Mutating a minibinder against a human V segment translation product

The target is a human V segment translation product, with the sequence: GAVVSQHPSRVIVKSGTSVKIECRSLDFQATTMFWYRQFPKQSLMLMATSNEGSKATYEQGVEKDKFLINHASLTLSTLTVTSAHPEDSGFYICSALAGSGSSTDTQYFGPGTRLTVL

The starting binder, a 68-residue miniprotein, is: MDEEELEVLAWFREQLAQHPGPFTREQLEGLIEESESQGLSPRQRQALRELFEVTLRAKEAYAARRRQ

Structure prediction before any mutation:
């Protein structure tokens, strides 16, 4: 069935390390995926829309040069947190749209990645 | 997310897999009301509400992009 996976599930790095988080659609193709983050004790918020074949669209306040999104294939989007800082620590989730590209298509959420930057 | 919040995420992912199709705001609000009657903790209910709101926000962002 349609599933979204994320890798890694957890990652701990030193400050200054760049971290790559993968979002994969299994058993369906997604031209659009979404990235969300939740900092400690804060609300979960949309970061960006990942699109195959075009540049990602970032929500206000999200630094596009720090949070690099590459929609490498119809089943994979990667988020790279460049030069991670302790304030980037948090929970990162993705979702993917299954369907013909309508805003009413079903979204499937991944299980999330916990990032801890020391 | 703590362990209680991760349980809500797993439940949410399962609901989407079992009931594929568009969730309207009305359907999501109905699920929130149902979850409150099921005895979820305040933290779990807040996590569920947040998941529903980002689902709707992503749909709105996607729709806005297609108008361009």
């Amino acid at each position: 069935g349609a599933v979204v996976s994320q890798h890694p599930s957890r990652v701990i790095v030193k400050s200054g390390t760049s971290v790559k988080i993968e979002c994969r659609s299994l058993d369906f193709q997604a031209t659009t995926m979404f990235w969300y983050r939740q900092f400690p004790k804060q609300s979960l918020m949309l970061m960006a829309t990942s699109n195959e074949g075009s540049k990602a669209t970032y929500e206000q306040g999200v630094e596009k040069d720090k949070f690099l999104i590459n929609h490498a294939s119809l089943t994979l989007s990667t988020l790279t947190v460049t030069s991670a800082h302790p304030e980037d620590s948090g929970f990162y989730i993705c979702s993917a749209l299954a369907g013909s590209g309508s805003s009413t298509d079903t979204q499937y959420f991944g299980p999330g990645t916990r990032l801890t930057v020391l | 997310m703590d362990e209680e919040e991760l349980e809500v995420l797993a439940w949410f992912r399962e609901q989407l897999a079992q009931h594929p199709g568009p969730f309207t705001r009305e359907q999501l609000e109905g699920l929130i009301e149902e979850s409150e009657s099921q005895g979820l903790s305040p933290r779990q209910r807040q996590a569920l509400r947040e998941l529903f709101e980002v689902t709707l926000r992503a749909k709105e962002a996607y729709a806005a992009r297609r108008r361009q």

All structures and binding effects here are computed predictions, not measurements.

Problem: The binder's Ala58, in helix 3, rests against the target's Phe34 and Tyr36. Say we engineer A58G into the binder. Is the prediction a gain, a loss, or no real change in binding?

Solution: A loss. Gly58 only grazes the target's Phe34, Tyr36 and Gln107, and the binder's Tyr62 loses contact with target Ser102 and Ser103. The methyl group probably fills a small space against the aromatic rings, and glycine also tends to loosen a helix. The starting design remains the running best.

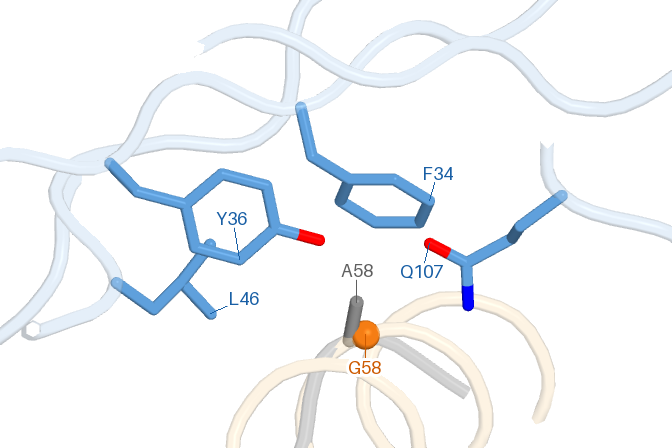
A58G near target Phe34, Tyr36, Leu46 and Gln107, with the old side chain in gray, the new one in orange and target residues in blue. Each close-up shows one of several predicted models, with close polar atoms joined by dashes; the text goes by what most predictions agree on, which may be fewer bonds.

Problem: The binder's Lys59, in helix 3, brushes the target's Ser103 and Gln107. What is K59W predicted to do to binding?

Solution: It enhances predicted binding and becomes the running best. Trp59 makes only glancing contact with target Leu97, Asp105 and Gln107, while the binder's Tyr62 loses target Ser103. Shedding a positive charge may help, but these contacts do not explain the gain.

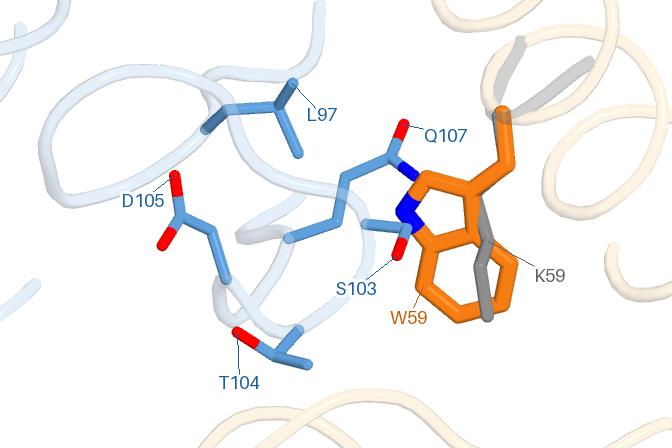
K59W near target Leu97, Ser103, Asp105 and Gln107.

Problem: The binder's new Trp59 lies loosely beside target Leu97, Asp105 and Gln107. Sort W59Q into one of three predicted bins: stronger binder, weaker binder, or no change.

Solution: Stronger binder, by prediction, so Gln59 is carried forward. It keeps just a light touch on target Gln107. The large ring is evidently unnecessary, and a neutral polar side chain may simply suit this marginal position better than either lysine or tryptophan.

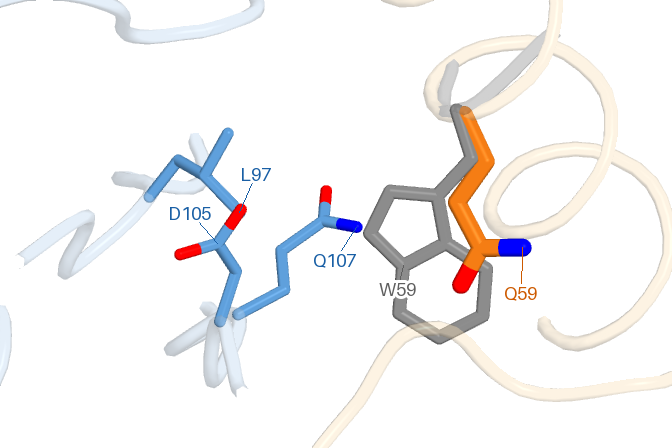
W59Q near target Leu97, Asp105 and Gln107.

Problem: The binder's Leu9, in helix 1, nestles against target Phe91 and Pro111. Compared with the running best, does the L9K version have improved predicted binding?

Solution: No, predicted binding declines sharply, and the binder cannot be placed on the target with confidence. The likely reason is that these nonpolar rings need a hydrophobic partner, whereas lysine brings a charge that is costly to bury. Leu9 stays.

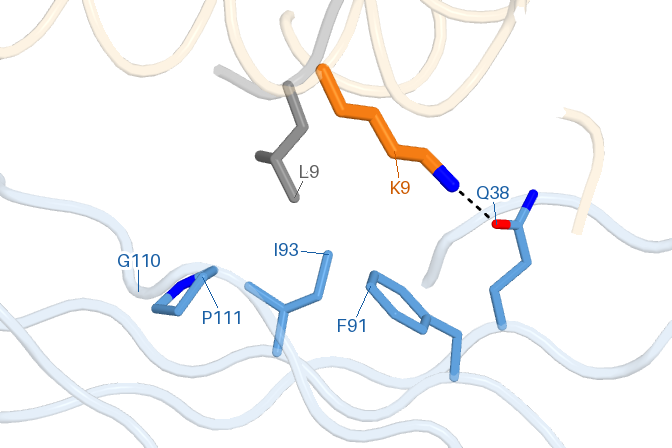
L9K near target Gln38, Phe91, Ile93 and Pro111.

Problem: The binder's Met1 lies against target Phe91 and Ile93, with its backbone hydrogen-bonded to target Gln38 and Arg114. Its Ala61, in helix 3, skims target Leu46, Thr49 and Glu59. Say we introduce M1G and A61Y together. Gain, loss, or no real change in predicted binding?

Solution: A large predicted loss, and neither mutation is kept. Gly1 has no lasting hold on the target. Tyr61 reaches target Phe34 and Thr49, but the binder's Ala58 loses target Tyr36. A released N-terminus, crowding by the tyrosine, or both could be responsible.

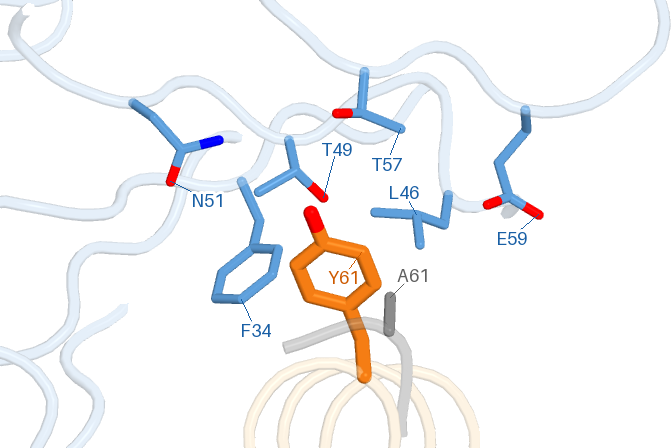
A61Y near target Phe34, Leu46, Thr49 and Glu59.

Problem: The binder's Arg57, in helix 3, leans on target Leu46 and forms a salt bridge with target Glu59. Explain what R57E is expected to do to binding.

Solution: It impairs predicted binding, so Arg57 stays. Glu57 still meets target Leu46 but puts a negative charge beside target Glu59, and the binder's Arg65 loses its contacts with target Asn51 and Ser54. Turning an attraction into a repulsion probably accounts for the decline.

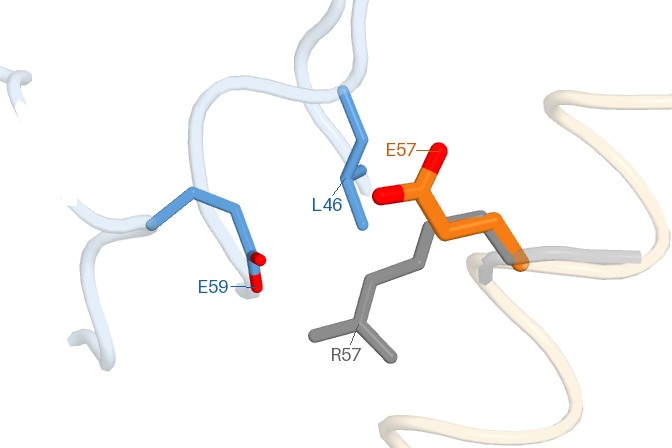
R57E near target Leu46 and Glu59.

Problem: Besides Arg57 with its salt bridge, the binder's helix 3 carries Tyr62, which sits against target Thr32, Phe34 and Leu97. Does the pair R57E and Y62R give a predicted stronger binder, a weaker binder, or no change?

Solution: A much weaker binder in the prediction, with no reliable placement on the target, and the pair is dropped. R57E alone does less harm, which suggests that Y62R adds damage. A charged arginine is probably a poor substitute for an aromatic ring on this largely nonpolar patch.

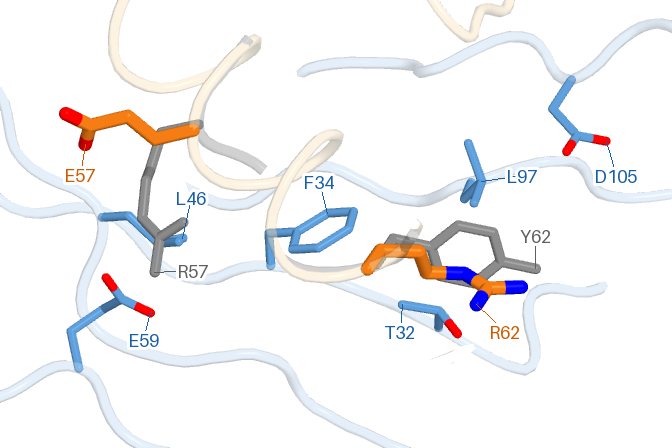
Y62R and R57E, overlaid on the earlier design, near target Thr32, Phe34, Leu46, Glu59 and Leu97.

Problem: The binder's Phe23, in a loop, and Ser35, in helix 2, make no consistent contact with the target. Could you tell me whether the version with F23K and S35A is predicted to bind better than the running best?

Solution: Yes, predicted binding improves, and both mutations join Gln59 in the running best. Neither new residue engages the target, but the binder's Pro22 gains contact with target Asp105, and its Val54 with target Phe109. The effect is presumably indirect, through the binder's own shape. Alanine favors helices and lysine suits solvent, but neither mutation can be credited separately.

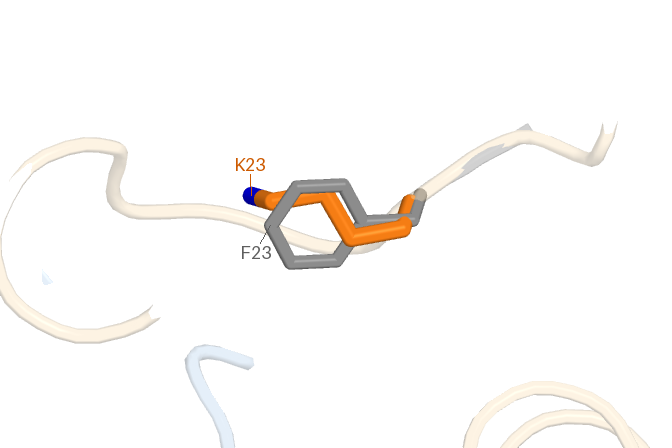
F23K, with no target residue near enough to be drawn.

Problem: The binder's Gly21, in the loop after helix 1, hydrogen-bonds through its backbone to target Thr106. If we make G21A, is the predicted result a gain, a loss, or no real change?

Solution: A large loss, so Gly21 stays. The modelled binder shifts, with Ala21 now touching target Phe109 and pairing backbones with target Gln107. Some other contacts form, but the binder's Met1 loses target Gln38, Ile93 and Arg114. The loop may need a backbone shape or close approach that only glycine allows.

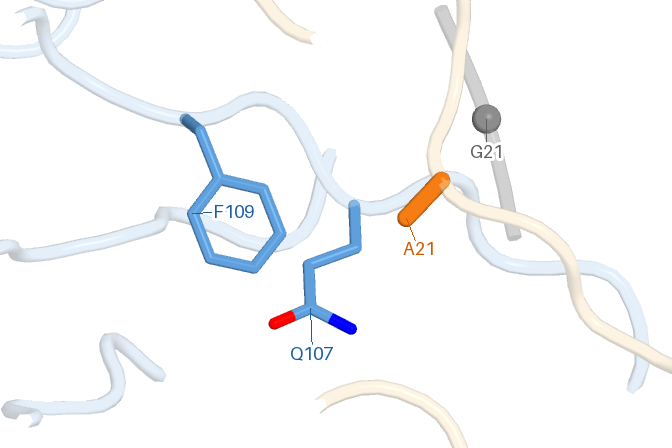
G21A, with the two binders overlaid, near target Gln107 and Phe109.

Problem: The binder's Leu6, in helix 1, covers target Phe91. What does L6E do to predicted binding?

Solution: It impairs predicted binding severely and is not kept. Glu6 leaves Phe91 and only brushes target Arg114. The binder's Met1, Pro22 and Val54 also lose target Ile93, Asp105 and Phe109, respectively. A nearby opposite charge apparently cannot make up for the lost hydrophobic contact.

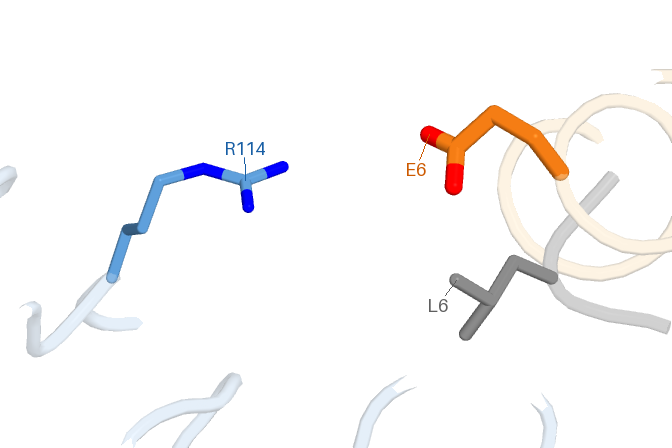
L6E, with the two binders overlaid, near target Arg114.

Problem: The binder's Phe12, in helix 1, lies against target Phe109. Which predicted bin does F12Y belong in: stronger binder, weaker binder, or no change?

Solution: No real change is predicted, and the running best keeps Phe12. Tyr12 makes the same contact with target Phe109. The aromatic ring probably does the work, and the added hydroxyl is tolerated without finding a partner on the target.

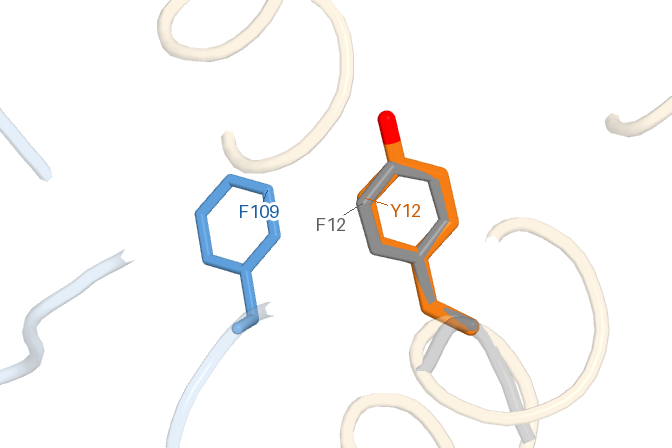
F12Y beside target Phe109.

Problem: In the running best, the binder's Leu9 rests on target Pro111. Is the L9G version predicted to have improved binding?

Solution: No, predicted binding falls steeply, and Leu9 stays. Gly9 loses touch with the target and the binder settles in a different position. Its Pro20 picks up target Thr106 and Tyr108, but its Met1 lets go of target Gln38, Phe91 and Ile93. Together with L9K, this suggests that position 9 needs nonpolar bulk to seat helix 1.

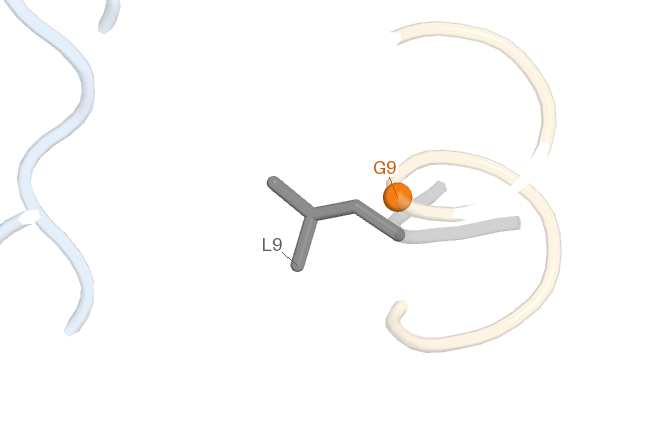
L9G, with the two binders overlaid and no target residue near enough to be drawn.

Problem: The binder's Glu50, in helix 3, touches target Ser43 and hydrogen-bonds to it, to target Gln38 and to the backbone of target Leu44. Say we engineer in E50D. Gain, loss, or no real change in predicted binding?

Solution: No real change, so Glu50 is retained. The shorter Asp50 gives up Gln38 but preserves the interactions with Ser43 and Leu44. Either carboxylate seems able to serve this target loop, and the bond to Gln38 looks dispensable.

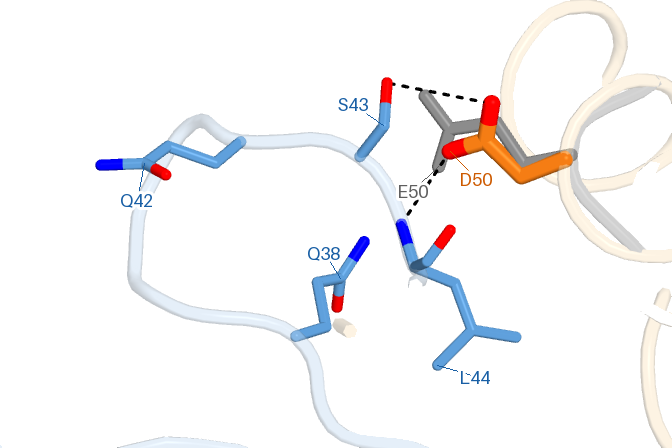
E50D near target Gln38, Gln42, Ser43 and Leu44.

Problem: The binder's Ala58 still faces target Phe34 and Tyr36. Explain the predicted effect of A58Q on binding.

Solution: It greatly impairs predicted binding, leaving no trustworthy docked arrangement, and Ala58 stays. Glutamine is probably too long and polar for the space. Since glycine also fares worse, the site appears to fit about one methyl group.

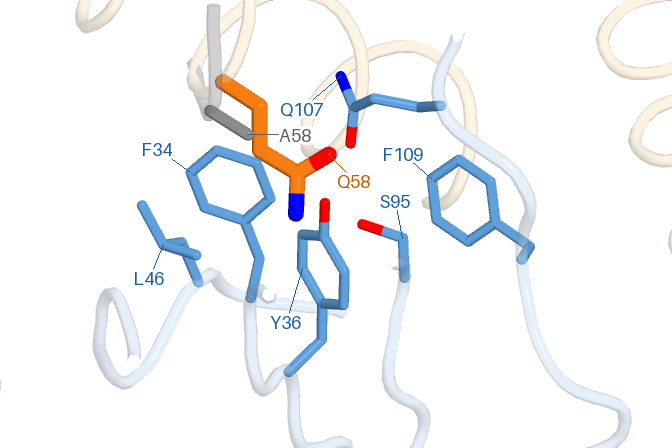
A58Q, overlaid on the earlier design, near target Phe34, Tyr36, Leu46 and Phe109.

Problem: In the binder's helix 1, Leu6 contacts target Phe91 and Phe12 contacts target Phe109. Sort the pair L6K and F12V by prediction: stronger binder, weaker binder, or no change.

Solution: A far weaker predicted binder, and both mutations are discarded. Neither Lys6 nor Val12 holds on to the target, the binder moves, and its Met1 loses target Gln38, Ile93 and Arg114. A charge at position 6 probably hurts, as with L6E, and valine may be too short to reach Phe109, but their shares cannot be separated.

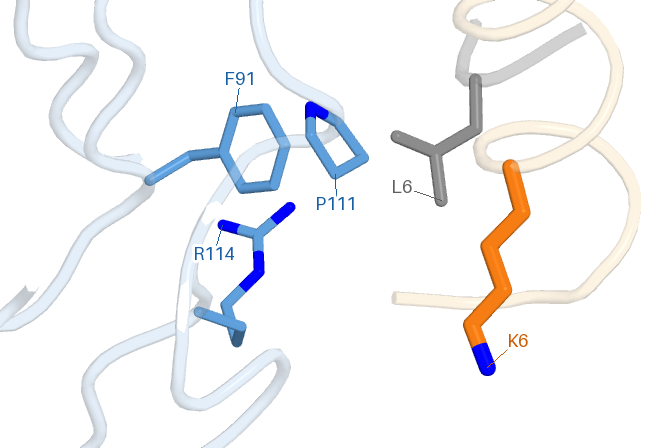
L6K near target Phe91, Pro111 and Arg114.

Problem: Next to Phe12, which meets target Phe109, the binder's Arg13 lies along target Phe109, Gly110 and Pro111 and hydrogen-bonds to the backbones of target Val4 and Phe109. Does the version with F12M and R13W improve on the running best in predicted binding?

Solution: No, predicted binding drops heavily and the binder's position becomes uncertain, so neither is adopted. Tryptophan is unlikely to reproduce arginine's hydrogen bonds, and methionine lacks the aromatic ring. Either or both could be the cause.

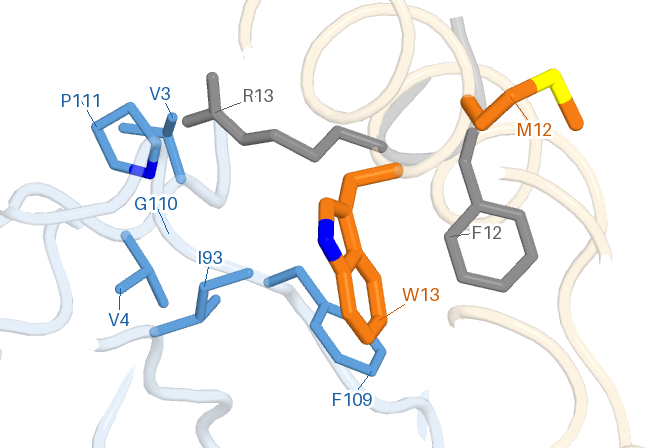
R13W and F12M, overlaid on the earlier design, near target Val4, Phe109, Gly110 and Pro111.

Problem: The binder's Gly21 still makes its backbone hydrogen bond to target Thr106. Say we introduce G21H. Is a gain, a loss, or no real change in binding expected?

Solution: A large predicted loss, with no dependable model of the complex, and Gly21 stays. Both a small and a large side chain fare badly here, which supports the inference that the loop relies on glycine's flexibility or tiny size.

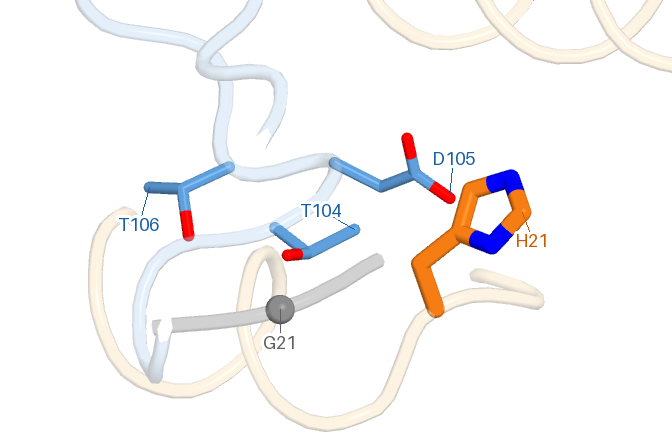
G21H, overlaid on the earlier design, near target Thr104, Asp105 and Thr106.

The best design overall carries F23K, S35A and K59Q. It is predicted to bind far better than the starting design, with a confidently modelled interface. Its sequence is: MDEEELEVLAWFREQLAQHPGPKTREQLEGLIEEAESQGLSPRQRQALRELFEVTLRAQEAYAARRRQ

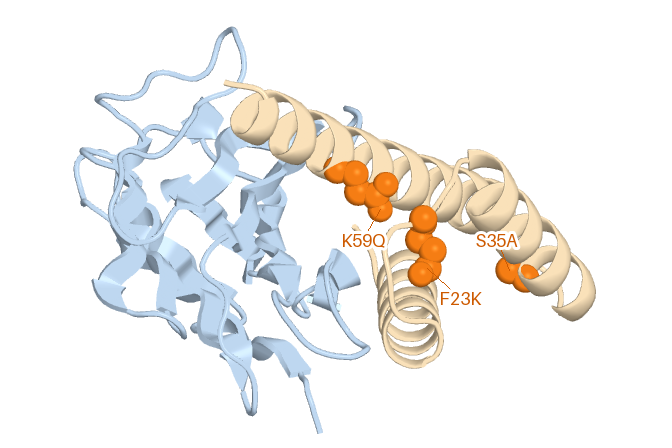
The whole final complex, with the target in pale blue, the binder in pale orange and the side chains that differ from the start as orange spheres.

The predictions favor a binder that covers the target's exposed nonpolar strand residues with two helices. In the binder's helix 1, they favor hydrophobic side chains at Leu6 and Leu9, facing target Phe91 and Pro111, and phenylalanine or tyrosine at position 12, facing target Phe109. The binder's Met1 and hydrogen-bonding Arg13 also look worth keeping, although each is changed only alongside another mutation.

In the binder's helix 3, they favor an acid at position 50 for target Ser43 and Leu44, a positive Arg57 for target Glu59, a small Ala58 against target Phe34 and Tyr36, and probably an aromatic Tyr62 over target Thr32, Phe34 and Leu97. The predicted gains come from the margins: a neutral glutamine at binder position 59, and Lys23 with Ala35 away from the target. The predictions argue against putting charges on the hydrophobic patches, stripping the side chain from binder position 9, placing an acid at 57, making 58 smaller or larger, and adding a side chain to Gly21.